# Side-chain replacements in an antibody against a YcfA family protein

The target is a YcfA family protein from the bacterial candidate phyla, possibly a single domain of it. The site spans strands, loops and a helix, mixing nonpolar side chains with positively charged ones.

Target sequence: MPKIPTLKSREVEHILERAGFVFIRQKGSHRMYIQGMRAVVLPWHTKDLRKGTLSNIIARSGLSVEEFLNLR

Starting antibody Fv: VH: QVQLQESGPGLVKPSQTLSLSCTVSGGSSPDEFYSWSWIRQYPGKGLEWIGYIIDGEYTLYNPSLKSRITISQHTSENQFSLKLNSVTVADTAVYYCARTVYYDDSDAGFDIWGQGTMVTVSS VL: QSVLTQPPSASGSPGQSVTISCTGTSSDSGSSNTVSWYQHHPGKAPKLIISEDSKRPSGVPDRFSGSKSGNTASLTVSGLQAEDEAEYYCSSPDTKRAAVFGGGTKLTVL

Backbone model:
Amino acid sequence: MPKIPTLKSREVEHILERAGFVFIRQKGSHRMYIQGMRAVVLPWHTKDLRKGTLSNIIARSGLSVEEFLNLR
Amino acid sequence: QVQLQESGPGLVKPSQTLSLSCTVSGGSSPDEFYSWSWIRQYPGKGLEWIGYIIDGEYTLYNPSLKSRITISQHTSENQFSLKLNSVTVADTAVYYCARTVYYDDSDAGFDIWGQGTMVTVSS
Amino acid sequence: QSVLTQPPSASGSPGQSVTISCTGTSSDSGSSNTVSWYQHHPGKAPKLIISEDSKRPSGVPDRFSGSKSGNTASLTVSGLQAEDEAEYYCSSPDTKRAAVFGGGTKLTVL
Repeated sequence: MPKIPTLKSREVEHILERAGFVFIRQKGSHRMYIQGMRAVVLPWHTKDLRKGTLSNIIARSGLSVEEFLNLR
Repeated sequence: QVQLQESGPGLVKPSQTLSLSCTVSGGSSPDEFYSWSWIRQYPGKGLEWIGYIIDGEYTLYNPSLKSRITISQHTSENQFSLKLNSVTVADTAVYYCARTVYYDDSDAGFDIWGQGTMVTVSS
Repeated sequence: QSVLTQPPSASGSPGQSVTISCTGTSSDSGSSNTVSWYQHHPGKAPKLIISEDSKRPSGVPDRFSGSKSGNTASLTVSGLQAEDEAEYYCSSPDTKRAAVFGGGTKLTVL
């Protein structure tokens, strides 16, 4: 399995936007992004995202880990 | 407790527009993200996802039906609706509305469904 | 191709276990899609019984369990009871649709 580094919410938002996701709305401490049939909910804070949360976000983006990280 | 209820005519003539509404009752959390789907079950066949709406604006439609579908959300009445144009006998089905809740660490699937409403397309 | 294949029927006697398969769960990108399972008794609303391959929503008995291996998801119903007689559908995301359903499995309790 490819390694998943530590990333912050702004870095993940940047990756999602480069992948073609569109920001829909922020509710509380979470933002929703949509690309076609895919929805990603991103915790919005300044700390590193938990590895489990980041892994789920990558999976829901429809990108492989390599593809996701190449959009950093 | 959130409940969903479909309503609309049970009989529609071919070539007409099928119009259904789904009423959402009970509390929703303002901090959660939802999509509101229409799903149908054709007699003798399985379930088919029709489309969804998110926040009254973003829609996605099943490509097989895309040209005939409109899904709208009517927040002041806690409703969302389906219009399916130019119906034929093949559109005879039980129509369900359903909810999905989105979290950062899980997908819930369609966690709440309505009871369904039978729509027959016949002359 | 995003087709989910289920056996059209399954059966078991009270107290036995039955496993229903759902094949075709991998995405085109090589990522595995999560699978949900729905129980549908005629005349009632479908009910979510398994999400994210193996999670049971609150109120679902622990005799329902889900798993996924490779391209195949499985729903196992242990300790079969008469009320388990229903249609069971798997579902997962698809690249062209938000959800794809399997063709359904009619479970008969003998």

All structures and outcomes were computed, and none was confirmed by experiment. Numbering runs sequentially along each chain. H: and L: mark the antibody's heavy and light chains, and unprefixed residues belong to the target. Each mutant was made from, and compared with, the best design so far.

## Mutant 1: H:F33W

H:F33W, in CDR-H1, was predicted to impair binding. H:Phe33 had rested against Lys27, His30, Arg31, Met32 and Val41, whereas tryptophan kept only Lys27 and Met32. The larger ring probably fitted this surface less well, and the starting design stayed.

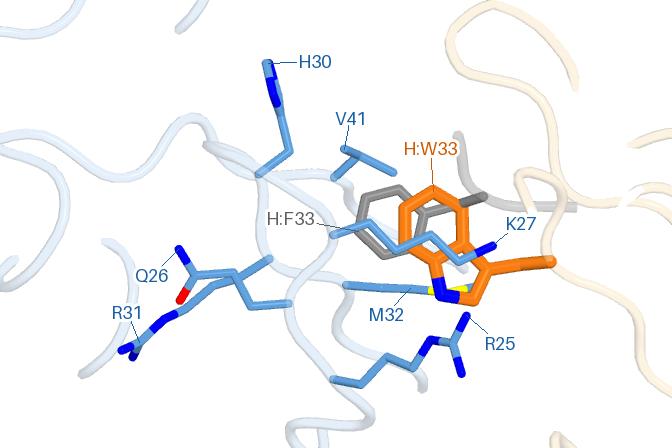
H:F33W with the old side chain in gray, the new in orange, and target residues including Lys27, His30 and Met32 in blue. Each close-up shows one of several predicted models, with close polar atoms joined by dashes; the text goes by what most predictions agree on, which may be fewer bonds.

## Mutant 2: H:D105H and H:D107S

The CDR-H3 replacements H:D105H and H:D107S left the ranking about level. H:His105 traded the aspartate's backbone hydrogen bond to Asn56 for one to Arg60, against which it also packed. H:Asp107 had only grazed Arg60, while serine bonded to the backbone of Met37. The pose shifted, and H:Phe33 gained Ile24 but lost Lys27 and Val41. Gains and losses may have cancelled, and neither replacement was kept.

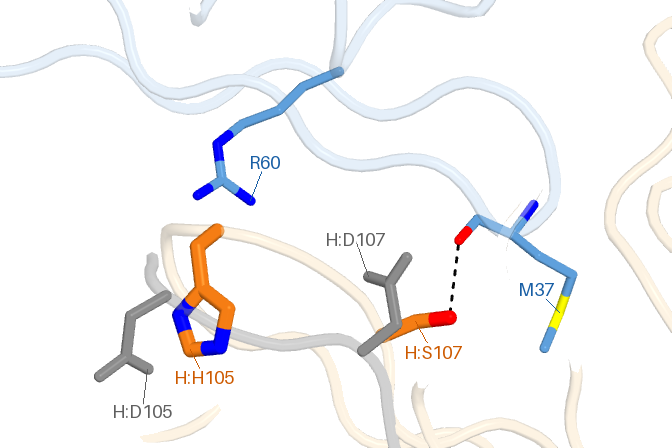
H:D105H and H:D107S with Met37 and Arg60, the old binder overlaid on the new pose.

## Mutant 3: H:Y102T

With H:Y102T in CDR-H3, the design ranked lower. H:Tyr102 had covered Met32 and Ala39, but threonine reached only Ala39. The short side chain likely left nonpolar surface uncovered, so tyrosine stayed.

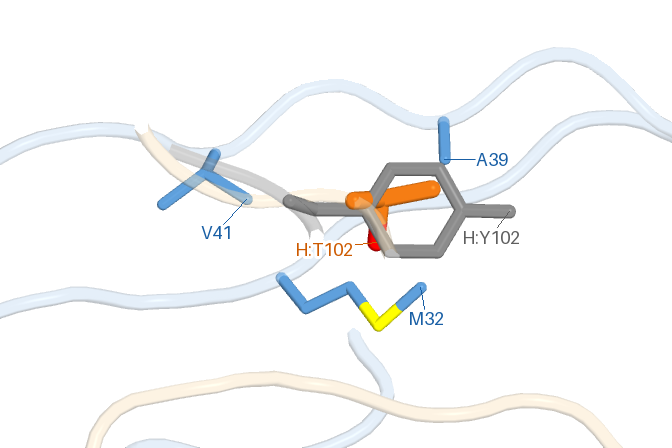
H:Y102T beside Met32, Ala39 and Val41.

## Mutant 4: H:D104G

H:D104G, also in CDR-H3, made little difference to predicted binding and was set aside. H:Asp104 had hydrogen-bonded to His30, made a backbone bond to Arg60, and lain against His30, Val41, Pro43 and Thr53. Glycine merely brushed Arg60. The aspartate's contacts thus seemed worth little overall, perhaps because stripping water from a charge near nonpolar residues is costly.

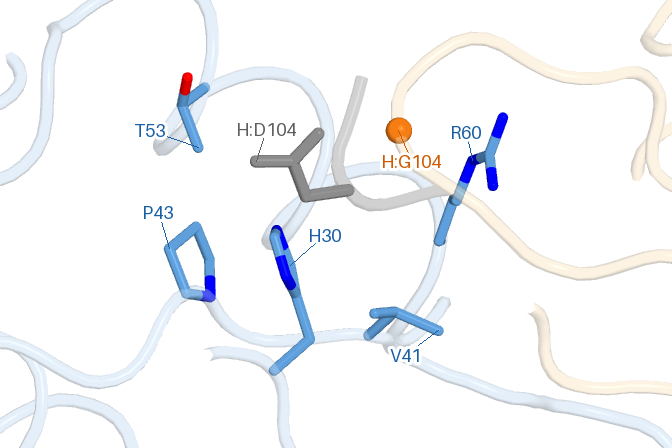
H:D104G with His30, Val41, Pro43, Thr53 and Arg60.

## Mutant 5: H:D104V

H:D104V was predicted to improve binding. Valine gave up the aspartate's hydrogen bonds and packed against just Val41 and Pro43. It plausibly offered a nonpolar fit that glycine could not, without the cost of burying a charge. This mutant became the best design so far.

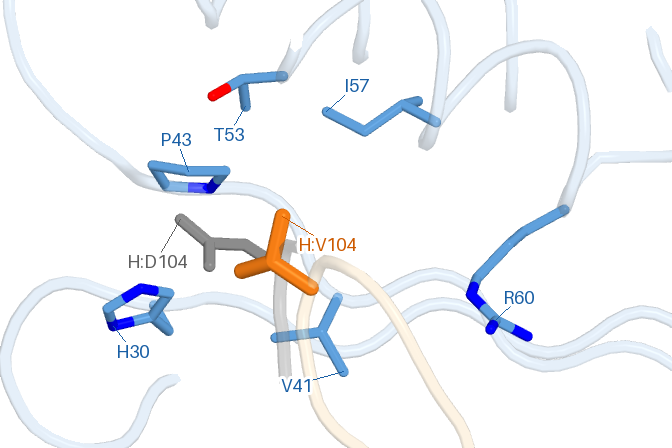
H:D104V with Val41, Pro43 and neighboring target residues.

## Mutant 6: H:Y102F and H:S106R

Combining H:Y102F with H:S106R in CDR-H3 ranked far lower. Phenylalanine retained the tyrosine's contacts with Met32 and Ala39, and H:Arg106 made a backbone hydrogen bond to Arg60, which serine had hardly reached. These contacts did not explain the drop, and this mutant alone could not separate the two replacements. Both were discarded.

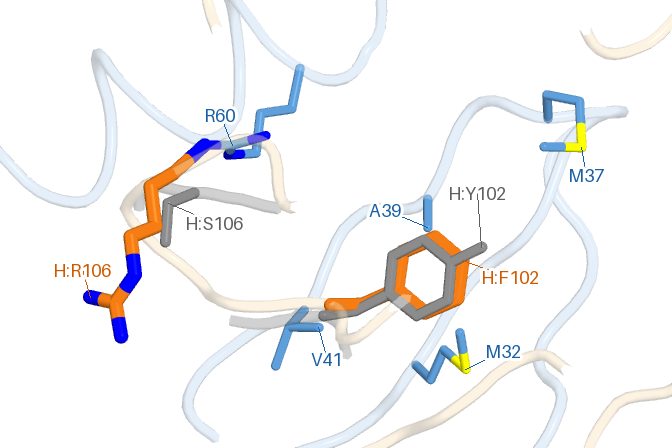
H:Y102F and H:S106R with Met32, Ala39 and Arg60.

## Mutant 7: H:I54V and H:Y102Q

H:I54V in CDR-H2, together with H:Y102Q, was predicted to impair binding severely. Valine touched Met32 and Ile34, as isoleucine had. Glutamine kept Met32 and Ala39 and added a hydrogen bond to Arg60. Both side chains were smaller, so packing may have loosened, but neither could be blamed individually. The pair was dropped.

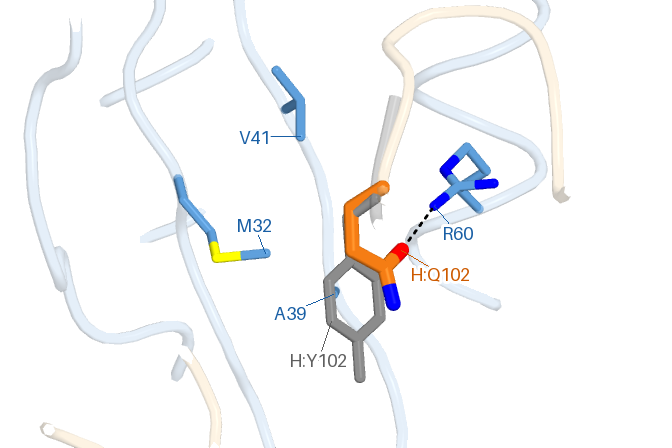
H:Y102Q with Met32, Ala39, Val41 and Arg60.

## Mutant 8: H:A108H

The ranking was essentially unchanged by H:A108H in CDR-H3. Neither alanine nor histidine made steady contact with the target, so the added ring apparently had nothing to engage. Alanine was retained.

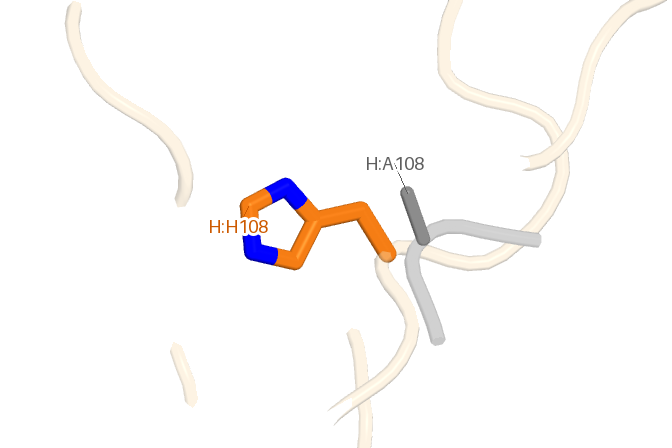
H:A108H, with no target residue near enough to draw.

## Mutant 9: L:S29Q

L:S29Q, in CDR-L1, ranked about the same as the best design so far. The longer glutamine, like serine, found no lasting partner on the target, and it was not carried forward.

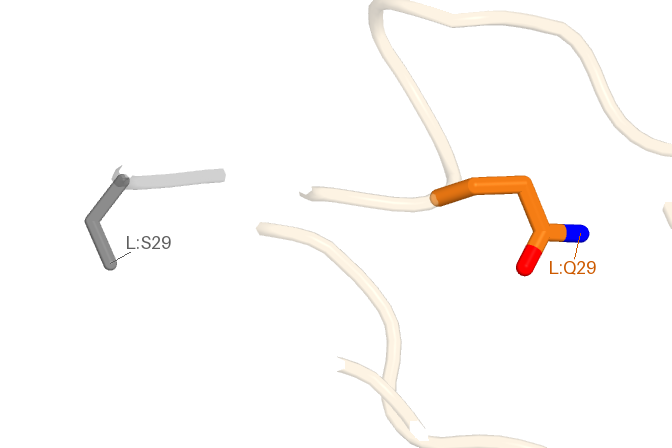
L:S29Q with the old binder overlaid on the new pose and no target residue within drawing range.

## Mutant 10: H:Y102F

On its own, H:Y102F was predicted to impair binding greatly, enough to account for the drop in mutant 6. The ring still lay against Met32 and Ala39, so the contacts offered no explanation. The missing hydroxyl might have helped position the loop or satisfy polar surroundings, although it had shown no hydrogen bond to the target. Tyrosine stayed.

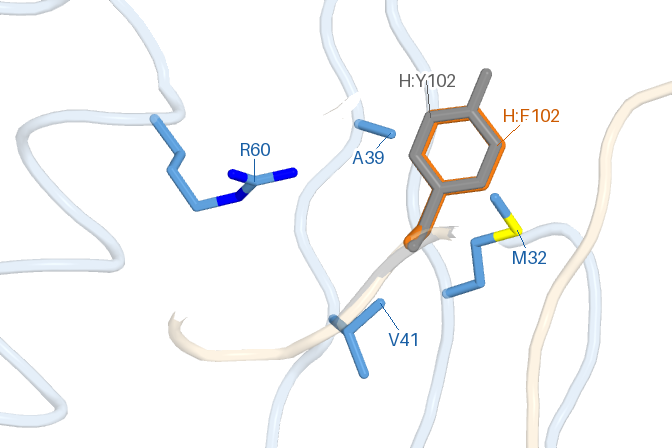
H:Y102F beside Met32, Ala39, Val41 and Arg60.

## Mutant 11: H:Y58D and H:Y102N

Pairing H:Y58D in CDR-H2 with H:Y102N sent the design far down the ranking. H:Tyr58 had packed against Ile24 and Ile34, and H:Tyr102 against Met32 and Ala39. The mutant's pose was too uncertain for new contacts to be read. Small polar side chains would be expected to cover these nonpolar patches poorly, but their separate effects remained unknown. Neither was kept.

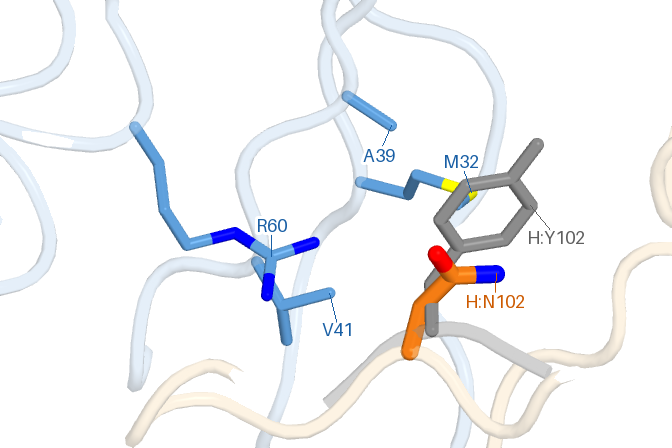
H:Y102N with Met32, Ala39, Val41 and Arg60.

## Mutant 12: L:S32R and L:D94Y

With L:S32R in CDR-L1 and L:D94Y in CDR-L3, the design ranked higher. Neither original residue had steadily touched the target. L:Arg32 now made a backbone hydrogen bond to Arg38, L:Tyr94 grazed Met37, and H:Asp105 came to rest against Asn56. The light chain may have usefully widened the interface, though the credit could not be divided. Both replacements entered the best design so far.

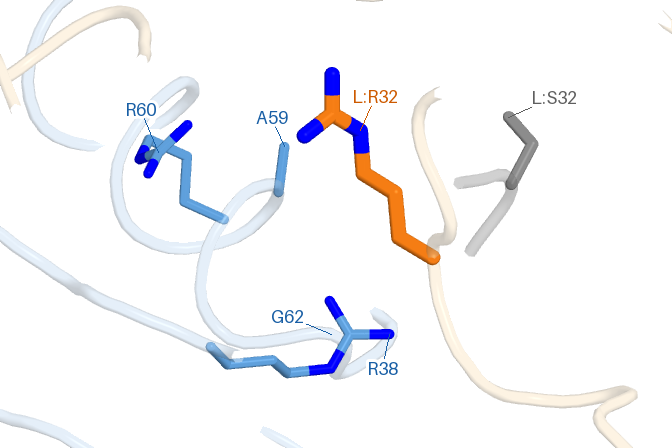
L:S32R with Arg38, Ala59, Arg60 and Gly62.

## Mutant 13: H:F33W

In this background, H:F33W was predicted to impair binding. Tryptophan kept Lys27, Met32 and Val41 but exchanged His30 and Arg31 for Arg25 and Gln26. Two CDR-H2 salt bridges disappeared, H:Asp55 to Lys27 and H:Glu57 to Arg25. The bulkier ring may have disturbed these charge pairs, and phenylalanine stayed.

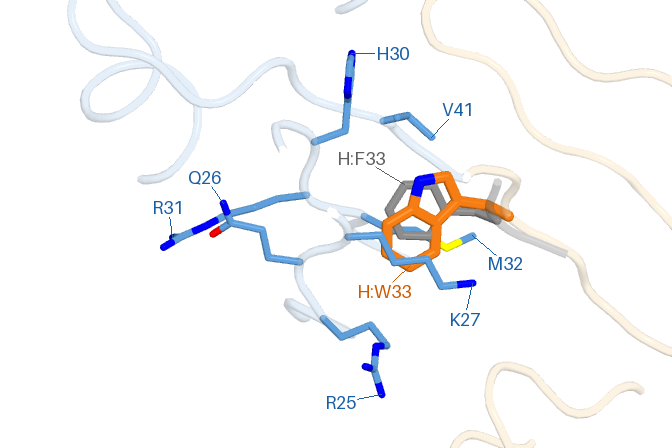
H:F33W among Arg25, Gln26, Lys27, His30 and Arg31.

## Mutant 14: H:Y52E

A steep fall in rank followed H:Y52E in CDR-H2. H:Tyr52 had hydrogen-bonded to the backbone of Gly36 and packed against Met37, while glutamate held no steady contact. Elsewhere, the salt bridge from L:Glu52 to Arg60 was lost. A negative charge evidently could not stand in for the ring and hydroxyl, even on this basic target, and it was rejected.

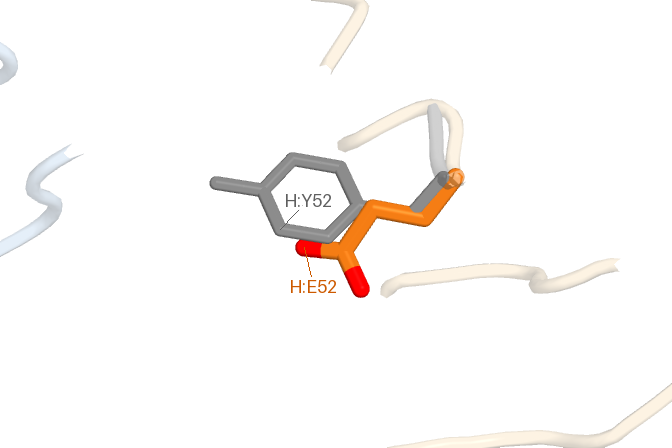
H:Y52E with the old binder overlaid on the new pose and no target residue close enough to show.

## Mutant 15: H:F33W and L:R97N

H:F33W combined with L:R97N in CDR-L3 ranked lower. Asparagine only skimmed Met37, as arginine had. Tryptophan repeated the contacts of mutant 13, with the same two salt bridges missing, and L:Arg32 lost its bond to Arg38. Since H:F33W alone had ranked lower, it could account for the result. Both were set aside.

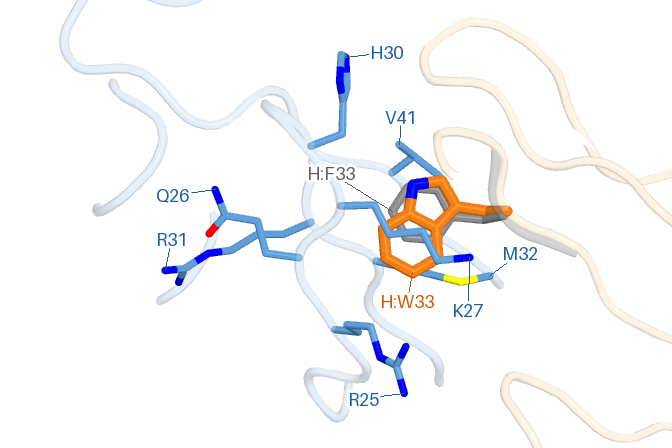
H:F33W with Arg25, Lys27, His30, Met32 and Val41.

## Mutant 16: H:F33W and L:P93I

H:F33W with L:P93I in CDR-L3 was predicted to impair binding. L:Pro93 had sat against Met37, which isoleucine scarcely reached. Tryptophan again left His30 and Arg31, and the salt bridge from H:Glu57 to Arg25 was lost. The result resembled H:F33W alone, leaving the isoleucine's effect unclear. Neither was adopted.

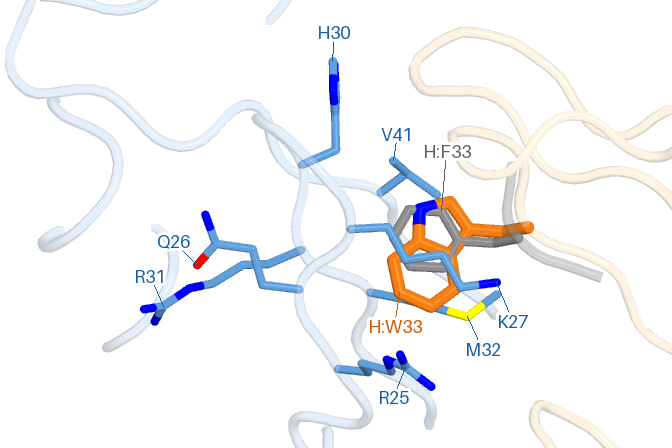
H:F33W alongside Arg25, Gln26, His30, Arg31 and Met32.

## The resulting design

The best design overall was mutant 12, carrying H:D104V, L:S32R and L:D94Y. It ranked far higher than the start, and its interface was predicted with confidence.

Final sequence: VH: QVQLQESGPGLVKPSQTLSLSCTVSGGSSPDEFYSWSWIRQYPGKGLEWIGYIIDGEYTLYNPSLKSRITISQHTSENQFSLKLNSVTVADTAVYYCARTVYYVDSDAGFDIWGQGTMVTVSS VL: QSVLTQPPSASGSPGQSVTISCTGTSSDSGSRNTVSWYQHHPGKAPKLIISEDSKRPSGVPDRFSGSKSGNTASLTVSGLQAEDEAEYYCSSPYTKRAAVFGGGTKLTVL

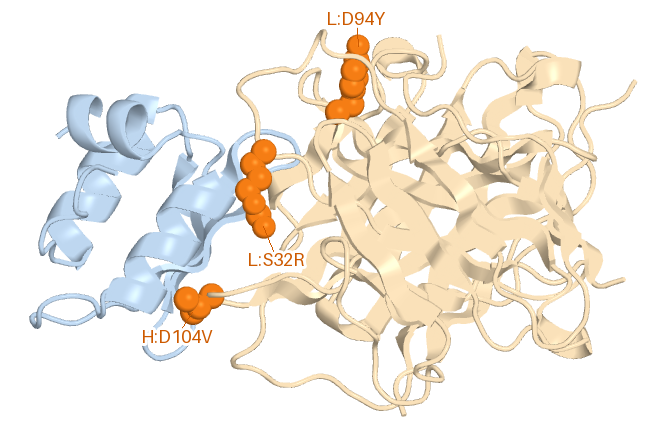
The final complex, with the target in pale blue, the binder in pale orange and the replaced side chains as orange spheres.

## What this target wants

The predictions favored a nonpolar core with specific aromatic residues: H:Phe33 across Lys27, His30, Arg31, Met32 and Val41, H:Tyr102 over Met32 and Ala39, and H:Tyr52 at Gly36 and Met37. Against Val41 and Pro43, the small nonpolar H:Val104 ranked above aspartate, whereas glycine did not. H:Ile54 and H:Tyr58 covered Ile34, though neither was tested alone.

Around this core, the modelled acidic partners were H:Asp55 and H:Glu57 at the Arg25 and Lys27 patch, and H:Asp107 and L:Glu52 at Arg60. L:Arg32 and L:Tyr94, near Arg38 and Met37, were favored as a pair.

The predictions argued against enlarging H:Phe33 to tryptophan, making H:Tyr52 acidic, or exchanging H:Tyr102, even for phenylalanine. Extra contacts were no guarantee of a higher rank, and longer side chains that still missed the target brought no predicted gain.